User: How can a nanobody grip a surface that mixes small residues, aromatic rings and scattered charges? The target is a winged helix-turn-helix transcriptional regulator from the PVC group, or possibly one domain of it.

Target: MANEATKNLTDLAEVFKALGHPTRLWIVRNLARQEMCVCDFVAGTGEEFSAVSQHLNVLKKARVVESEKRGKHVFYKLVYQCIPWLIDCMEVRNEVLQLSPQEQLAIAEQQRQKLIEYLKTLPLK

Starting nanobody: QVQLVESGGGLVQAGDSLTLSCAASGRTDDIPAMGWFRQHPGKEREFVASITVENGLIYYADSVKGRFTISRDDVKNMVYLQMNSLKPEDTAVYYCAALVDESGSGETDYDYYWGQGTQVTVSS

Reply: By matching shape and chemistry locally. The binder's CDR2 lies against target Asp40, CDR3 spans target Cys39, Val42 and Phe49, and the framework meets target Gly46. All structures and binding outcomes here are computed, not measured. Numbering is sequential along each chain, and the baseline is the best design so far.

User: My colleague thinks p.Ala33Trp + p.Gly106Asp binds more poorly than the baseline. Is that so?

Reply: Yes, far more poorly, by prediction. In the baseline, CDR1's Ala33 grazes target Ala43, and CDR3's Gly106 makes a backbone hydrogen bond with target Lys72. The mutant has no reliable pose. Either larger side chain may fit badly.

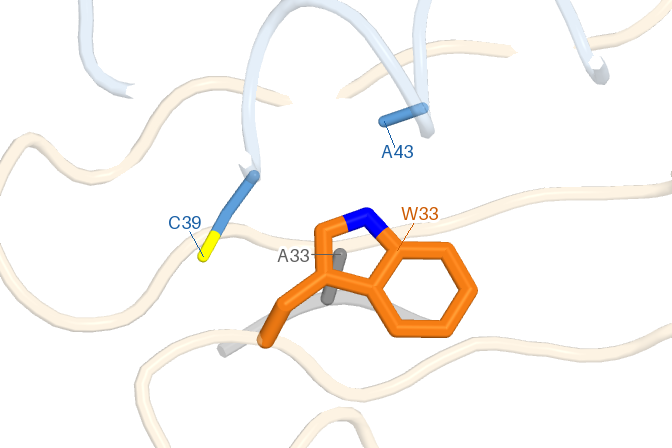
Mutation p.Ala33Trp near target Cys39 and Ala43, with the old side chain gray, the new orange and target residues blue. Throughout, dashed lines are the polar contacts of just the one model drawn; only those that persist from model to model count as bonds in the text.

User: How would you characterise the impact of p.Thr52Asp + p.Leu57Met on the bound state?

Reply: It is predicted to be greatly destabilised. In CDR2, Thr52 hydrogen-bonds to target Asp40, while Leu57 rests against Gln34, Met36 and Asp40. No convincing pose remains. Placing one carboxylate beside another plausibly causes repulsion, though methionine may contribute.

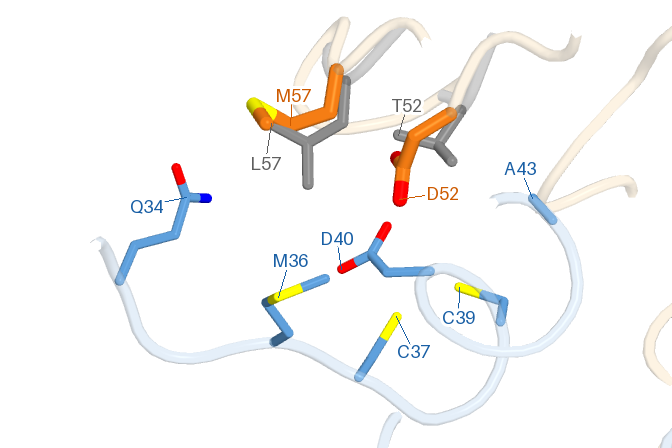
Mutations p.Thr52Asp + p.Leu57Met, overlaid on the baseline pose, near target Gln34, Met36 and Asp40.

User: Would p.Leu99His + p.Gly106Ser make a stronger or weaker binder?

Reply: Much weaker, as modelled, with no dependable pose. CDR3's Leu99 normally covers target Cys39 and Val42, a nonpolar patch that may suit histidine poorly. Gly106 changes too, so the cause is unresolved.

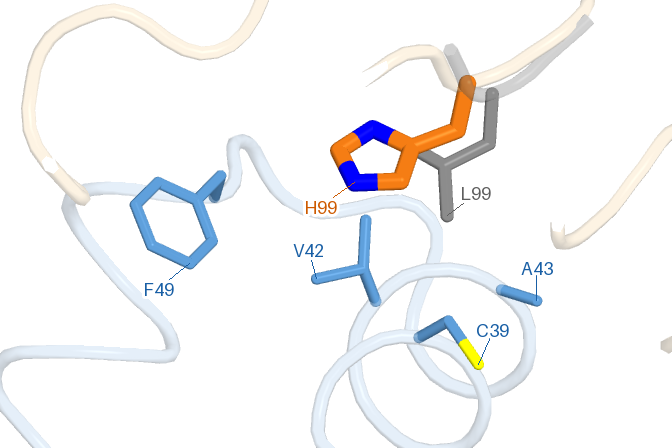
Mutation p.Leu99His, overlaid on the baseline pose, near target Cys39 and Val42.

User: Should I expect p.Tyr110Phe to boost binding?

Reply: Yes, a boost is predicted, and this becomes the baseline. Both rings at this CDR3 position contact target Val38, Cys39 and Phe49, so shedding the hydroxyl may suit these nonpolar surroundings. Elsewhere, binder Asp101 gains a salt bridge to target Lys72, while binder Glu107 loses one to Lys69.

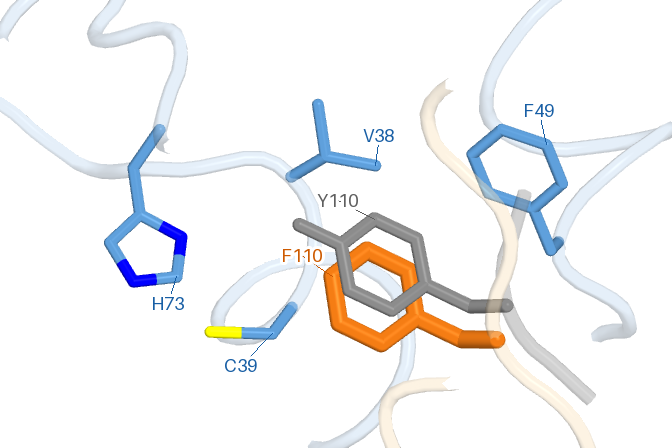
Mutation p.Tyr110Phe beside target Val38, Cys39 and Phe49.

User: Does p.Pro32Met + p.Asn55Ser bind less well than the baseline?

Reply: Yes, far less well in the prediction. CDR1's Pro32 sits against target Cys39, and CDR2's Asn55 hydrogen-bonds to target Asp40. The mutant cannot be placed confidently. Methionine may be too long, or serine too short.

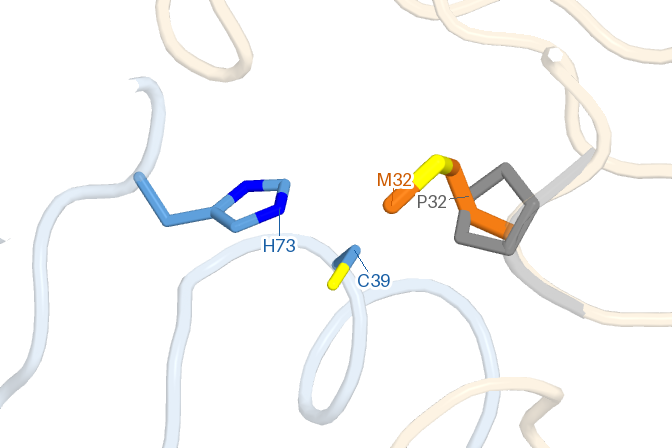
Mutation p.Pro32Met near target Cys39 and His73.

User: Is my colleague right that p.Thr108Glu + p.Asp109His weakens binding?

Reply: No, predicted binding is stronger, and both CDR3 mutations are kept. Thr108 touches target Phe49, whereas Glu108 reaches Val38 and hydrogen-bonds to His73 and the Val74 backbone. His109 lies against target Phe49, which Asp109 only brushes. Longer reach or a neutral ring beside Phe49 could explain the gain.

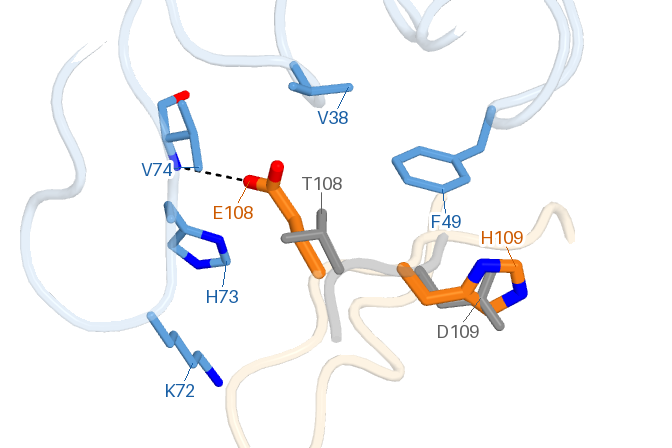
Mutations p.Thr108Glu + p.Asp109His among target Val38, Phe49, His73 and Val74.

User: What does p.Asp101Gln + p.His109Met + p.Phe110Gln do to the bound state?

Reply: It is computed to be severely destabilised, leaving no trustworthy pose. The mutant gives up Asp101's charge, paired with target Lys72, and both CDR3 rings touching target Phe49. Any of these losses could matter.

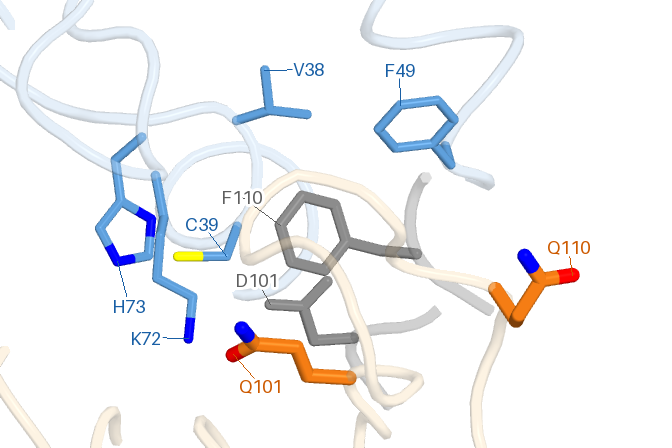
Mutations p.Phe110Gln and p.Asp101Gln near target Phe49, Lys72 and His73.

User: Would you call p.Ser50Gly + p.Asp101Ala + p.Gly106Asp stronger or weaker?

Reply: Far weaker, by prediction. CDR2's Gly50 lacks serine's hydrogen bond to the target Ala43 backbone. Ala101 loses aspartate's bonds to target Lys72 and His73, and Asp106 finds no lasting partner. The missing polar anchors probably hurt, though their shares are unknown.

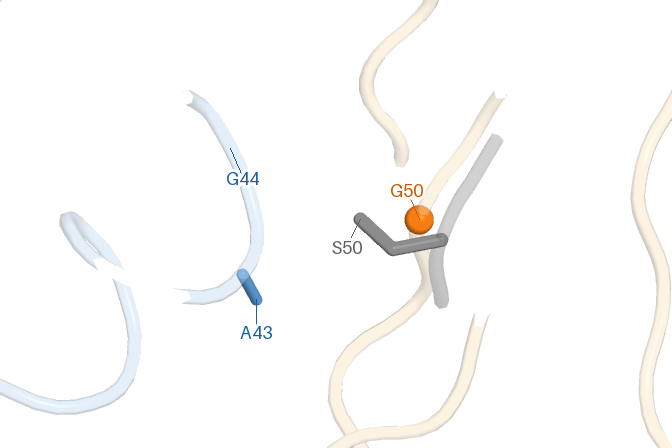
Mutation p.Ser50Gly beside target Ala43 and Gly44.

User: Is p.Met34Leu likely to improve binding?

Reply: No, expect essentially no change, and the baseline stays. Neither side chain at this CDR1 position holds any steady contact with the target, which probably explains the tolerance.

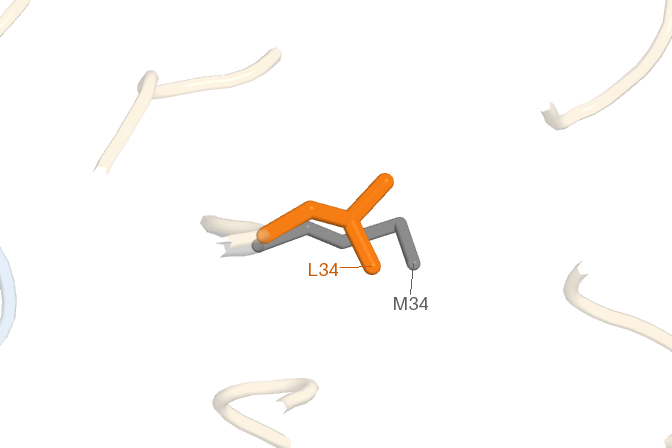
Mutation p.Met34Leu, with no target residue close enough to draw.

User: Does p.Asn55Arg + p.Tyr112Trp bind less well than the baseline?

Reply: No, it is predicted to bind better, and both carry forward. Asn55 by now lacks a steady partner, but Arg55 forms a salt bridge with target Asp40 and hydrogen-bonds to the Glu35 backbone. In CDR3, Trp112 loses tyrosine's bond to the target Val42 backbone and its Glu48 contact, keeps the Glu47 backbone bond, and covers Ala43 as well as Val42 and Gly46. Charge pairing and a broader ring may both help.

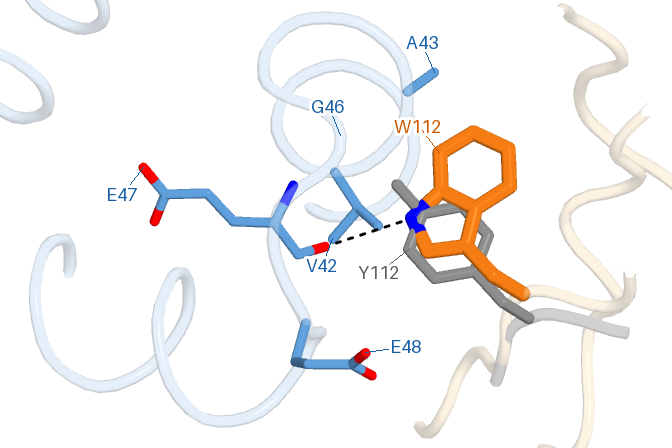
Mutation p.Tyr112Trp over target Val42, Ala43, Gly46 and Glu47.

User: My colleague suspects p.Pro32Ala + p.Leu57Phe + p.Tyr59Phe binds more poorly. Do you agree?

Reply: No, modelled binding is stronger, making this the baseline. Ala32 eases away from target Cys39. In CDR2, Phe57 adds target Gln34 to leucine's Asp40 contact, while Phe59 keeps Trp26, Met36 and Gly44 but loses Ala43. These modest shifts do not clearly explain the gain.

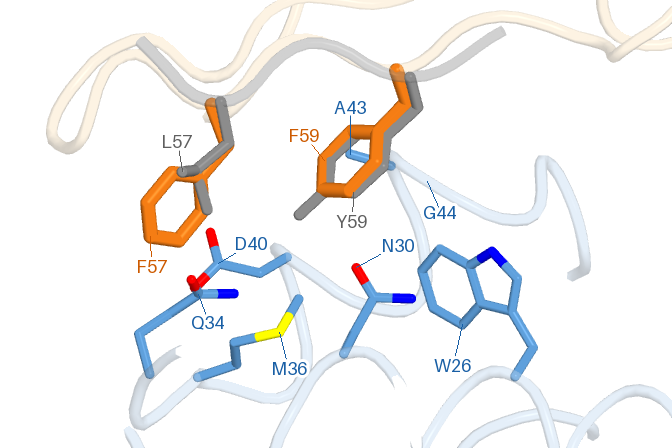
Mutations p.Tyr59Phe and p.Leu57Phe near target Trp26, Gln34, Met36 and Asp40.

User: How does p.Thr52Asn + p.Leu99Ile + p.Phe110Tyr affect the bound state?

Reply: The prediction is that it is destabilised. Asn52 gains a hydrogen bond to target Asp40, and Tyr110 one to His73. However, Ile99 loses leucine's contact with target Cys39, and binder Glu108 releases the Val74 backbone. The new bonds may not repay poorer packing.

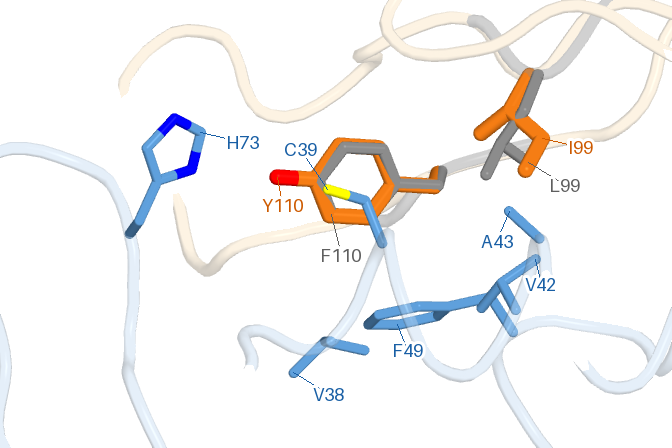
Mutations p.Phe110Tyr and p.Leu99Ile near target Cys39, Val42 and His73.

User: Is p.Glu108Asp a stronger or weaker binder?

Reply: Neither; predicted binding is comparable, so Glu108 stays. The shorter aspartate gives up target Val38, His73 and Val74 and settles against Phe49. Glutamate's contacts therefore look dispensable.

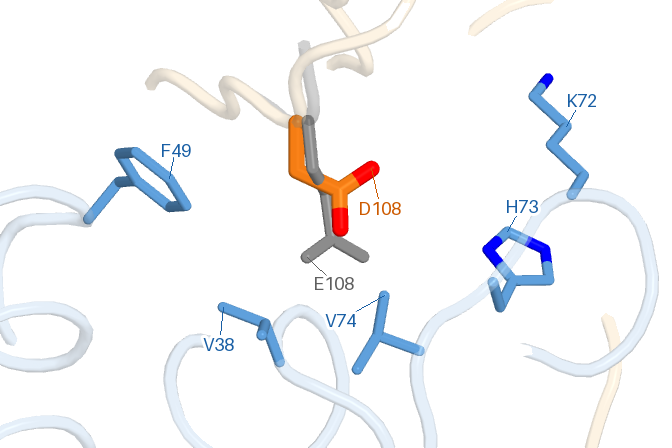
Mutation p.Glu108Asp among target Val38, Phe49, His73 and Val74.

User: Should I expect a boost from p.Glu108Gly + p.Phe110Tyr?

Reply: No, expect about the same binding, and the baseline stands. Gly108 only skims target Phe49, while Tyr110 keeps Cys39 and Phe49 but loses His73. Binder Asp101 loses its salt bridge, and binder Glu54 gains a hydrogen bond to target His73. Phenylalanine's earlier advantage apparently depends on context.

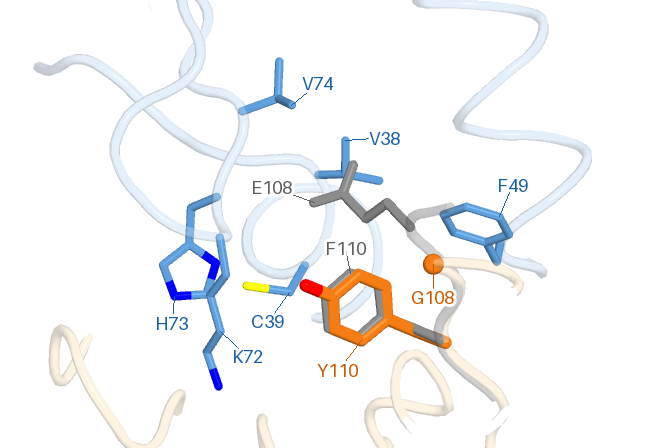
Mutations p.Phe110Tyr and p.Glu108Gly near target Cys39, Phe49 and His73.

User: Does p.Arg55Lys + p.Leu99Phe bind less well than the baseline?

Reply: Yes, much less well, as computed. Lys55 keeps the salt bridge to target Asp40 but loses the Glu35 backbone bond. Phe99 trades target Ala43 for Phe49, which binder His109 no longer touches. The larger ring may crowd CDR3, though lysine could share the blame.

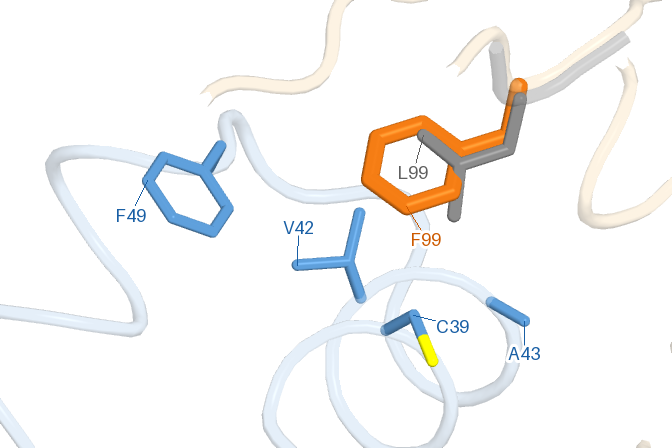
Mutation p.Leu99Phe among target Cys39, Val42, Ala43 and Phe49.

User: Is my colleague right that p.Ser50Leu + p.Phe110Trp binds more poorly?

Reply: Yes, according to the prediction. Leu50 touches target Ala43 but cannot hydrogen-bond to its backbone. Trp110 retains phenylalanine's partners, yet the binder's framework Phe47 lifts off target Gly44 and Gly46. Added bulk at either position may prevent close seating.

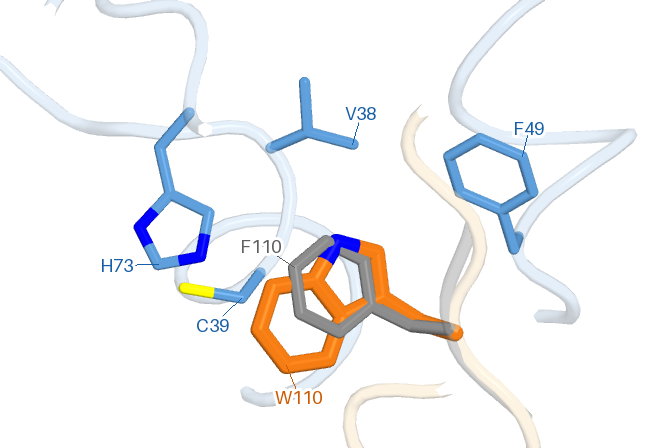
Mutation p.Phe110Trp beside target Cys39, Phe49 and His73.

User: Which design comes out best overall?

Reply: The one carrying p.Pro32Ala + p.Asn55Arg + p.Leu57Phe + p.Tyr59Phe + p.Thr108Glu + p.Asp109His + p.Tyr110Phe + p.Tyr112Trp. It has a confidently modelled interface and is predicted to bind far better than the start.

Final sequence: QVQLVESGGGLVQAGDSLTLSCAASGRTDDIAAMGWFRQHPGKEREFVASITVERGFIFYADSVKGRFTISRDDVKNMVYLQMNSLKPEDTAVYYCAALVDESGSGEEHFDWYWGQGTQVTVSS

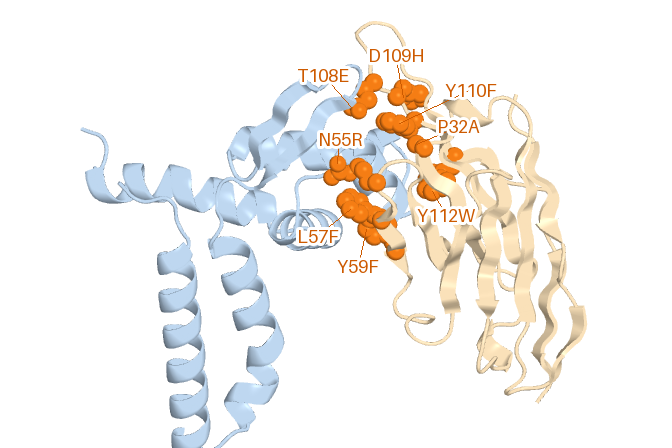
The final complex, with the target pale blue, the binder pale orange and side chains differing from the start as orange spheres.

User: What does this target want from a binder?

Reply: The predictions favor nonpolar cover for its helical face: binder Leu99 on Cys39, Val42 and Ala43, Phe110 and His109 against Phe49, and Trp112 across Val42 and Gly46. Binder Phe57 meets Gln34, Phe59 meets Trp26 and Met36, and framework Phe37 and Phe47 lie over Gly46.

They also favor well-placed polar partners: binder Arg55 for Asp40, Asp101 for Lys72 and His73, and a small Ser50 for the Ala43 backbone. Binder positions 34 and 108 look tolerant.

The patterns to avoid are an acid facing target Asp40, added bulk at binder 32, 33 or 50, losing the ring at 110, and replacing Leu99 or Gly106. These warnings are tentative, because each comes from mutants with several changes.